One glutamate gives this site its character: it lies among other acidic residues, yet greasy side chains are close by, so a binder has to satisfy both. The target was an ACT domain-containing protein from Acidobacteriota, and the sequence used may be only one domain of it. The binder was a nanobody, a single antibody domain that makes contact through three loops, CDR1 to CDR3.

Target sequence: MGKAKEFTVAIEDKPGALGRCFLALAAQGVNILAFQSYVEEGESLARMLVSDPATAKAVLGSQHMIFEETDVAVVRLAHSPGQVGRAASRLGEHQINVDYSYCGLEPGATQVLVVFGVDNLTKAANLLDQLASEEPFA

Starting binder sequence: EVQLVESGGGLVQPGGSLRLSCVGSGRTDGIWRMGWYRQAPGQEPEFLARISPFGNTKYADSVKGRFTISRDLAKSTVYLQMDYLKPEDTAVYYCNAVLLHRLREAWGQGTQVTVSS

Computed backbone of the complex, before any changes:
């Protein structure tokens, strides 16, 4: 579980541009599992995890979007106080810097899906898998 | 990965013009922003201009009105048109690209511009 494909997409900073991107994905059956979106110096970016990366890549390409696909670390945690903090602290204890993070929902809403953008991906993924298997709250 | 190669530098008289080019090669499909910086001997590097894939531009106040950035997205190429050049524009000019991948940066090796009578 500890790794997933993330899309980073350049979005025009105009009303509706993010929605049009997501609706284009939805039209081909791609669900957004987690995302973050922000504006940096008048330019918009979106990062997302999706249910079907291969289809998402084809849709983004057919829409002539500027995007990048990369691997990120992920973990599923109980949806309760302290769980996200425990995961982030575990990475910090092992000197893994978190460049960005965001979260989404799992089906049934009993767990949170947390995404960490890190350089040492394999170490982070292993630590997060261990944390998820060790905690009584998982 | 992404390699950037600048060209178009040289010697020019005050008041003259130059057009710099920077061609990206390699994995260019993830390039987000491209831009230009310069560094004179004994000086800190200076931001000059940047352009997004959507055509949005930003300029440093020191060159606004004299320099124009443009790009050919299909060729992964960015240009800097420099007009009304002054001796203080003398520097090595560097091309820069910001990649969507973790917003990492790629840099060219630079091209010398010398403005002298």
């Amino acid at each position: 579980m500890g790794k997933a494909k993330e899309f980073t997409v350049a979005i025009e900073d105009k009303p509706g541009a993010l929605g049009r991107c997501f609706l284009a994905l939805a039209a081909q059956g791609v669900n957004i599992l987690a995302f973050q979106s922000y504006v940096e110096e008048g330019e918009s970016l979106a990062r997302m995890l999706v249910s079907d990366p291969a289809t998402a890549k084809a849709v983004l390409g057919s829409q002539h979007m500027i995007f990048e696909e990369t691997d990120v670390a992920v973990v599923r945690l109980a949806h309760s106080p302290g769980q996200v903090g425990r995961a982030a602290s575990r990475l910090g204890e092992h000197q893994i810097n978190v460049d960005y993070s965001y979260c989404g929902l799992e089906p049934g809403a009993t767990q949170v899906l947390v995404v960490f953008g890190v350089d040492n991906l394999t170490k982070a993924a292993n630590l997060l898998d261990q944390l998820a298997s060790e905690e009584p709250f998982a | 990965e992404v390699q950037l190669v600048e060209s178009g530098g040289g010697l020019v008289q005050p008041g003259g013009s130059l057009r710099l080019s920077c061609v990206g090669s390699g994995r260019t499909d993830g390039i987000w922003r491209m831009g230009w910086y310069r560094q004179a001997p004994g000086q800190e590097p200076e931001f000059l201009a940047r352009i997004s894939p959507f055509g949005n531009t930003k300029y440093a106040d020191s060159v606004k009105g004299r320099f124009t950035i443009s790009r050919d997205l299909a060729k992964s190429t960015v240009y800097l048109q420099m007009d009304y050049l002054k001796p203080e524009d003398t520097a090595v000019y560097y091309c820069n690209a910001v990649l969507l991948h973790r917003l990492r940066e790629a840099w060219g090796q630079g091209t010398q511009v010398t403005v002298s009578s």

Residues are numbered sequentially along each chain. The structures and the changes in binding alike were computed by a model that scores predicted interfaces; nothing was measured.

The glutamate is the target's E43. In the starting model, the binder's W32 and R33 (CDR1) and S52 and N56 (CDR2) all touched it. Nearby, binder R50 paired with target E41. Binder F54 lay against target A10, I11 and E12, while binder L100 (CDR3) covered T8, I66, F67 and E68. At the far edge, binder R102 reached Y100 and D119 of the target. Substitutions were tried in rounds, each on the working design, meaning the best so far.

The first round tested L103F in CDR3. The binder's L103 had made only light contact with target Y38, L45 and R47. Should L103F be made, the model predicted, recognition of the target would deteriorate, so L103 stayed. The new ring sat more firmly against Y38 and L45, and binder R102 gained contact with D119. These contacts do not explain the poorer result.

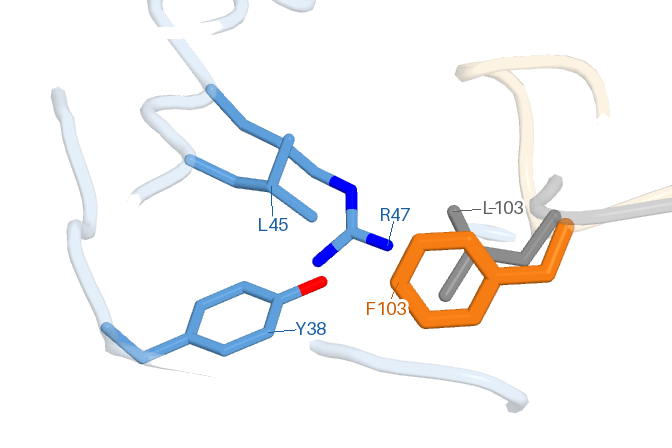
L103F, with the old side chain in gray, the new one in orange and target residues Y38, L45 and R47 in blue. Each close-up shows one of several predicted models, with close polar atoms joined by dashes; the discussion ignores those that don't recur across predictions.

The next round took the same position the other way, with L103V, again replacing a leucine that only grazed Y38, L45 and R47. In the computational screen, L103V was predicted to weaken binding, and the working design was kept. V103 made just a faint contact with target E40, and binder R102 lost Y100. A likely reason is that the shorter side chain filled less space.

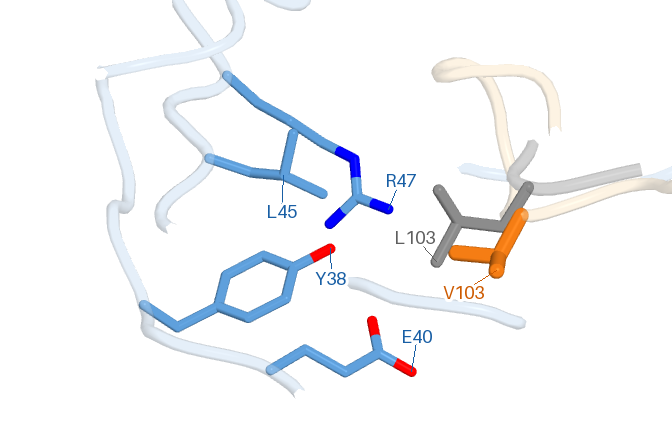
L103V beside target residues Y38, E40, L45 and R47.

Attention then moved to CDR1 with R33F. The binder's R33 had hydrogen-bonded to the backbone of target E40 and rested on E43. The R33F change was predicted to help binding, and F33 was carried forward. The new ring lay against E41 and E43, and binder F54 also came into contact with E43. The gain came despite the loss of a positive charge among acids; perhaps the flat, greasy ring was buried more favorably.

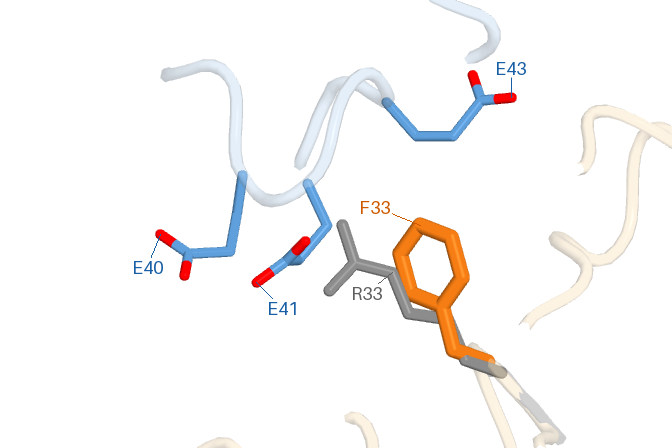
R33F beside target residues E40, E41 and E43.

G30T + F54V followed. The binder's G30 (CDR1) had only brushed target F67, whereas F54 (CDR2) lay against A10, I11, E12 and E43. The read on this pair was a probable, and large, loss in predicted affinity, so neither was kept. The model could no longer place the binder with confidence, leaving no new contacts to interpret. Loss of the aromatic ring at 54 may have contributed, but the pair cannot be separated.

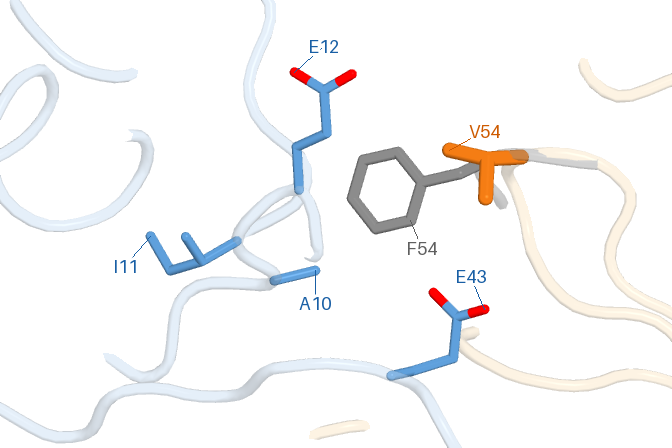
F54V beside target residues A10, I11, E12 and E43.

P53L + H101Y joined a CDR2 substitution to one in CDR3. The binder's P53 had touched target I66, and H101 had touched E68. The model suggested that the pair hinders recognition of the target, and it was set aside. L53 still met I66, but Y101 shifted to T70. Binder W32 gained S44 and R102 gained a hydrogen bond to the backbone of D71, while F54 lost E43 and R102 lost D99. This mixed exchange does not show which substitution did the harm.

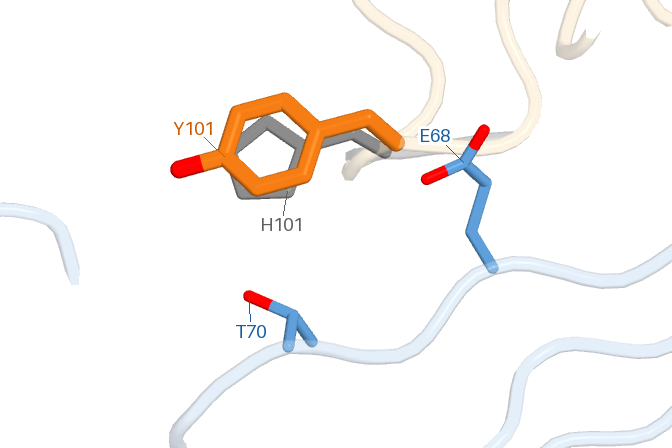
H101Y beside target residues E68 and T70.

F54V + R102I came next. F54 held its contacts with target A10, I11, E12 and E43; R102 paired with D99 and D119, hydrogen-bonded to the backbone of V118 and touched Y100. Should both substitutions be made, recognition was predicted to deteriorate badly, and the working design stood. Again the binder had no reliable placement. The pair removed both an aromatic ring and a positive charge, either of which might have mattered.

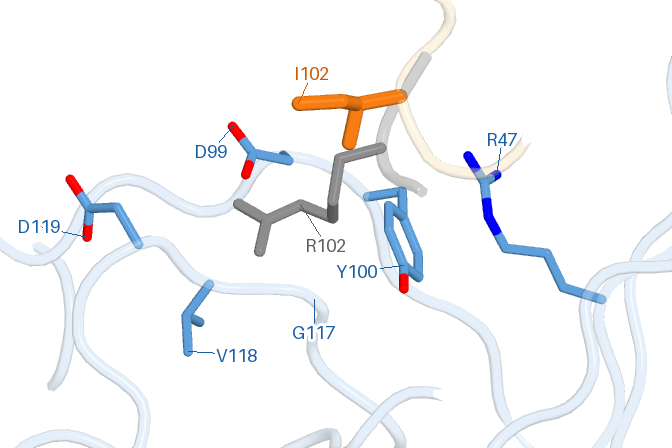
R102I beside target residues R47, D99, Y100, G117, V118 and D119.

G30V + W32F returned to CDR1. The binder's G30 only grazed target F67, while W32 lay against E40, E43 and L45. In the computational screen, the pair was predicted to strengthen binding, and both substitutions were carried forward. V30 now touched E68; F32 kept the tryptophan's contacts and added A10. Binder H101 gained T70, though R102 lost Y100. Perhaps the smaller ring fitted better while staying aromatic, but the credit belongs to the pair.

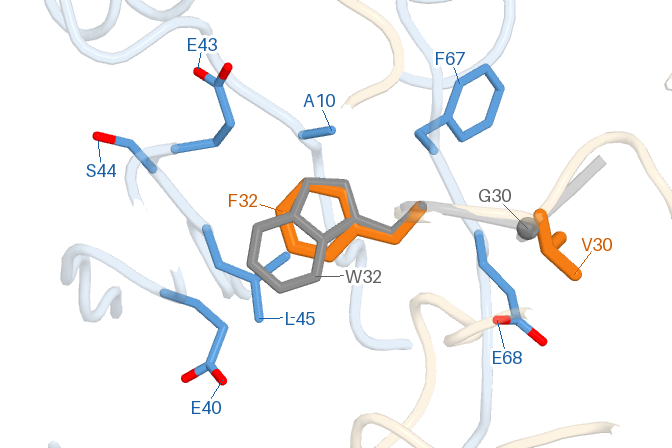
W32F and G30V beside target residues A10, E40, E43, S44, L45, F67 and E68.

F54L + L100M altered two greasy residues. F54 touched target A10, I11, E12 and E43, and L100 touched T8, A10, I66, F67 and E68. The combined change was predicted to hurt binding severely and was dropped. No dependable placement emerged, so there were no contacts to compare. Both replacements were still hydrophobic, which suggests that greasiness alone was not enough, though this round could not say at which position.

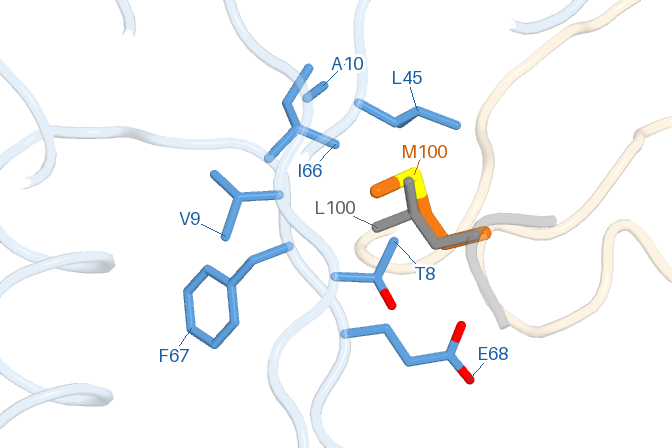
L100M beside target residues T8, V9, A10, L45, I66, F67 and E68.

P53Y + R102W was the next pair. P53 touched target I66, and R102 paired with D99 and D119 while bonding to the backbone of V118. The read was a probable loss in predicted affinity, and the working design was unchanged. Y53 kept I66, and W102 spread over D99, Y100, G117, V118 and D119. Binder R104 gained a salt bridge with E68, but R50 lost its salt bridge with E41. Lost charge pairing may be part of the cause.

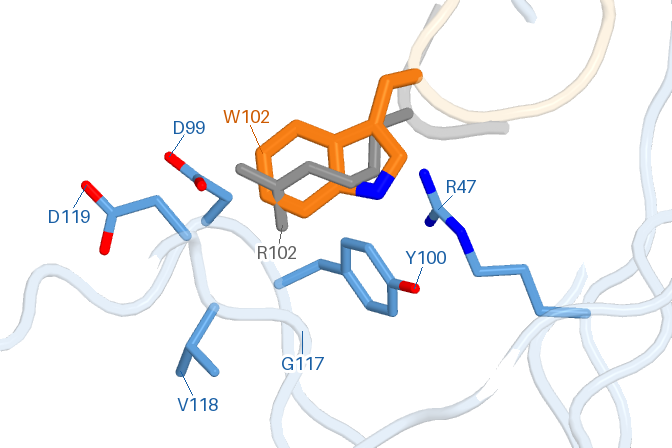
R102W beside target residues R47, D99, Y100, G117, V118 and D119.

F54L was then tried alone, replacing the ring that touched target A10, I11, E12 and E43. The model suggested that F54L greatly hinders recognition of the target, and F54 was retained. Once more the binder could not be placed with confidence. With nothing else altered, the predicted loss can be assigned to this position; leucine is greasy too, so the aromatic ring itself probably mattered.

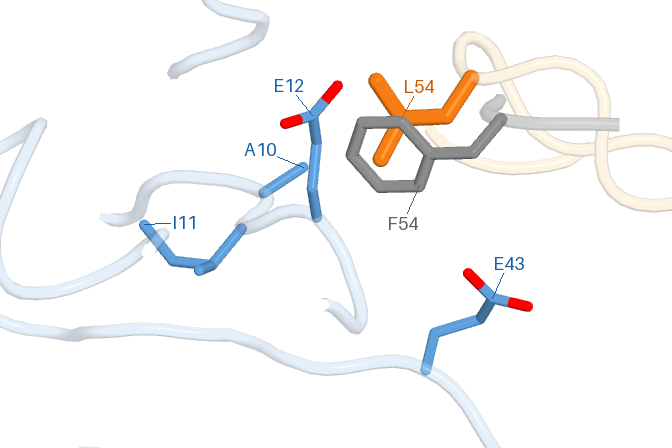
F54L beside target residues A10, I11, E12 and E43.

R102G + L103I changed neighbors in CDR3. R102 held its salt bridges with target D99 and D119, and L103 by now rested against E40 and L45. Should the pair be introduced, recognition was predicted to deteriorate, so both original residues stayed. Neither G102 nor I103 kept a steady contact with the target, and binder L100 lost T8, although R104 gained a salt bridge with E68. Glycine has no side chain to reach with, a probable part of the loss.

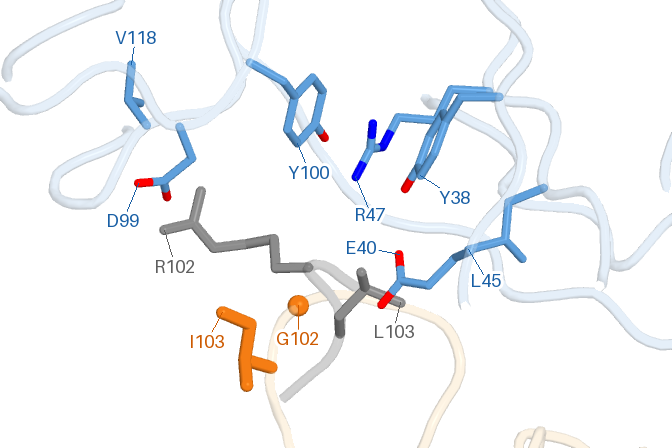
R102G and L103I beside target residues Y38, E40, L45, R47, D99, Y100 and V118.

D29L + V30I tested CDR1 again. The binder's D29 lightly touched target I66 and F67, and V30 lay against E68. In the computational screen, the pair was predicted to weaken binding by a wide margin, and it was rejected. No trustworthy placement was found. Removing an acid close to E68 might have been expected to help, so simple charge reasoning does not account for the result.

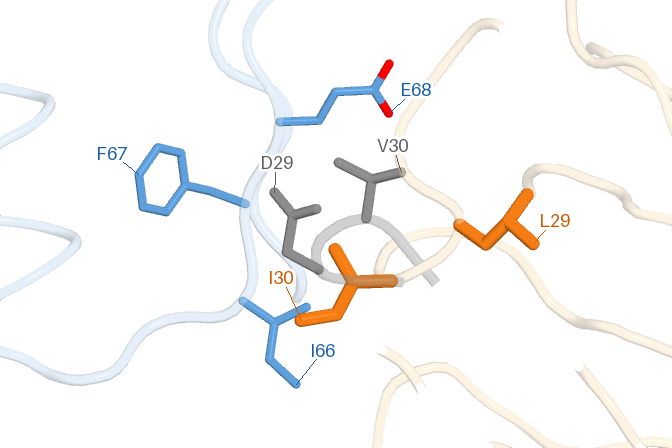
V30I and D29L beside target residues I66, F67 and E68.

V30Y + F33N put a larger side chain at one position and a polar one at the other. V30 touched target E68; F33 touched E41 and E43. The combination was predicted to hurt binding and went no further. Y30 reached F67 and E68, and N33 hydrogen-bonded to the backbone of E41. H101 gained a hydrogen bond to E68 but lost T70, while R102 exchanged D119 for Y100. Asparagine's lack of a greasy ring may have counted against the pair.

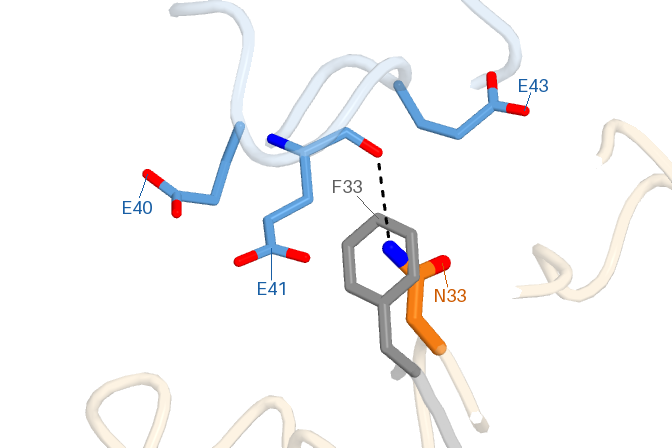
F33N beside target residues E40, E41 and E43.

F54T + N56E altered two CDR2 residues that both met target E43: F54 by contact, along with A10, I11 and E12, and N56 by a hydrogen bond. The read was a probable, large loss in predicted affinity, and neither was adopted. T54 and E56 held no steady contact, and binder F32, F33 and R50 each lost ground at E40 or E41, despite a new salt bridge from R104 to E68. An added acid near E43 would be expected to repel it.

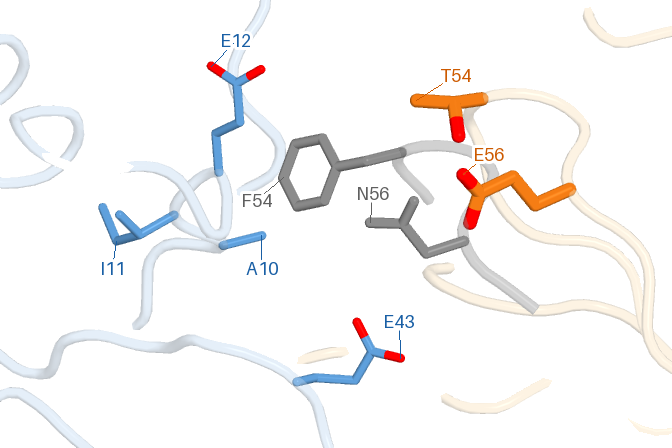
F54T and N56E beside target residues A10, I11, E12 and E43.

N56R + R102L moved a positive charge into CDR2 and took one out of CDR3. N56 hydrogen-bonded to target E43; R102 paired with D99 and D119 and bonded to the backbone of V118. The model suggested that the pair enhances recognition of the target, and both were carried forward. R56 formed a salt bridge with E43 and a hydrogen bond to the backbone of G42. L102 rested on D99 and Y100, H101 also met Y100, and R104 paired with E68. The new charge pairing at E43 probably helped, though the two substitutions were never separated.

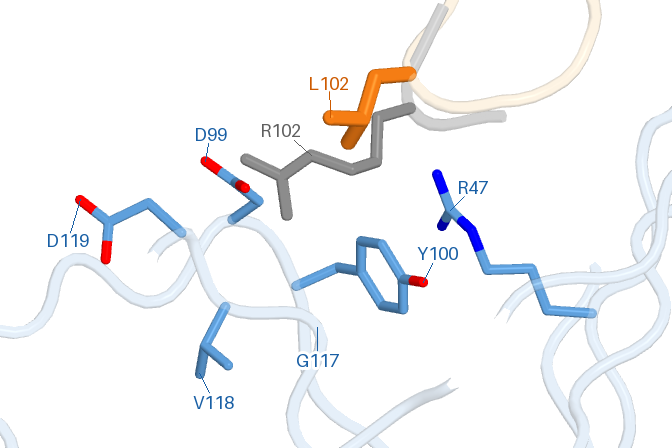
R102L beside target residues R47, D99, Y100, G117, V118 and D119.

That working design was the overall best, predicted to bind far better than the start. It carried G30V, W32F, R33F, N56R and R102L.

Final binder sequence: EVQLVESGGGLVQPGGSLRLSCVGSGRTDVIFFMGWYRQAPGQEPEFLARISPFGRTKYADSVKGRFTISRDLAKSTVYLQMDYLKPEDTAVYYCNAVLLHLLREAWGQGTQVTVSS

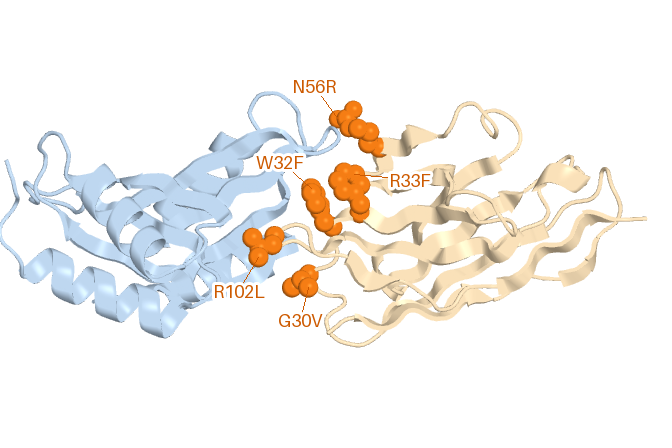
The whole final complex, with the target in pale blue, the binder in pale orange and the side chains that differ from the start as orange spheres.

Taken together, the predictions favored a binder that set aromatic rings and a few positive charges against this acidic, partly greasy site. Position 54 gave the firmest lesson: it wanted phenylalanine, against target A10, I11, E12 and E43. Leucine alone was predicted to be far worse, and valine and threonine fell just as heavily in pairs. Position 33 favored phenylalanine over arginine, and position 32 accepted phenylalanine alongside V30. At 30, valine belonged to a successful pair, while threonine, isoleucine and tyrosine appeared only in failed ones.

Position 56 appeared to suit arginine, facing E43; glutamate there is best avoided, though it was tested only with F54T. At 102, leucine succeeded beside N56R, while isoleucine, tryptophan and glycine failed in other pairs, so its own worth remains open. Leucine was the safest choice at 103, since phenylalanine and valine each did worse alone. Leucine at 100 covered the greasy patch around I66 and F67, but its one replacement came with F54L, which was damaging by itself. Changes at 29, 53 and 101 appeared only in losing pairs, a reason for caution rather than a verdict. R50, S52 and R104 were never varied; their modelled contacts with E41, E43 and E68 favor keeping them.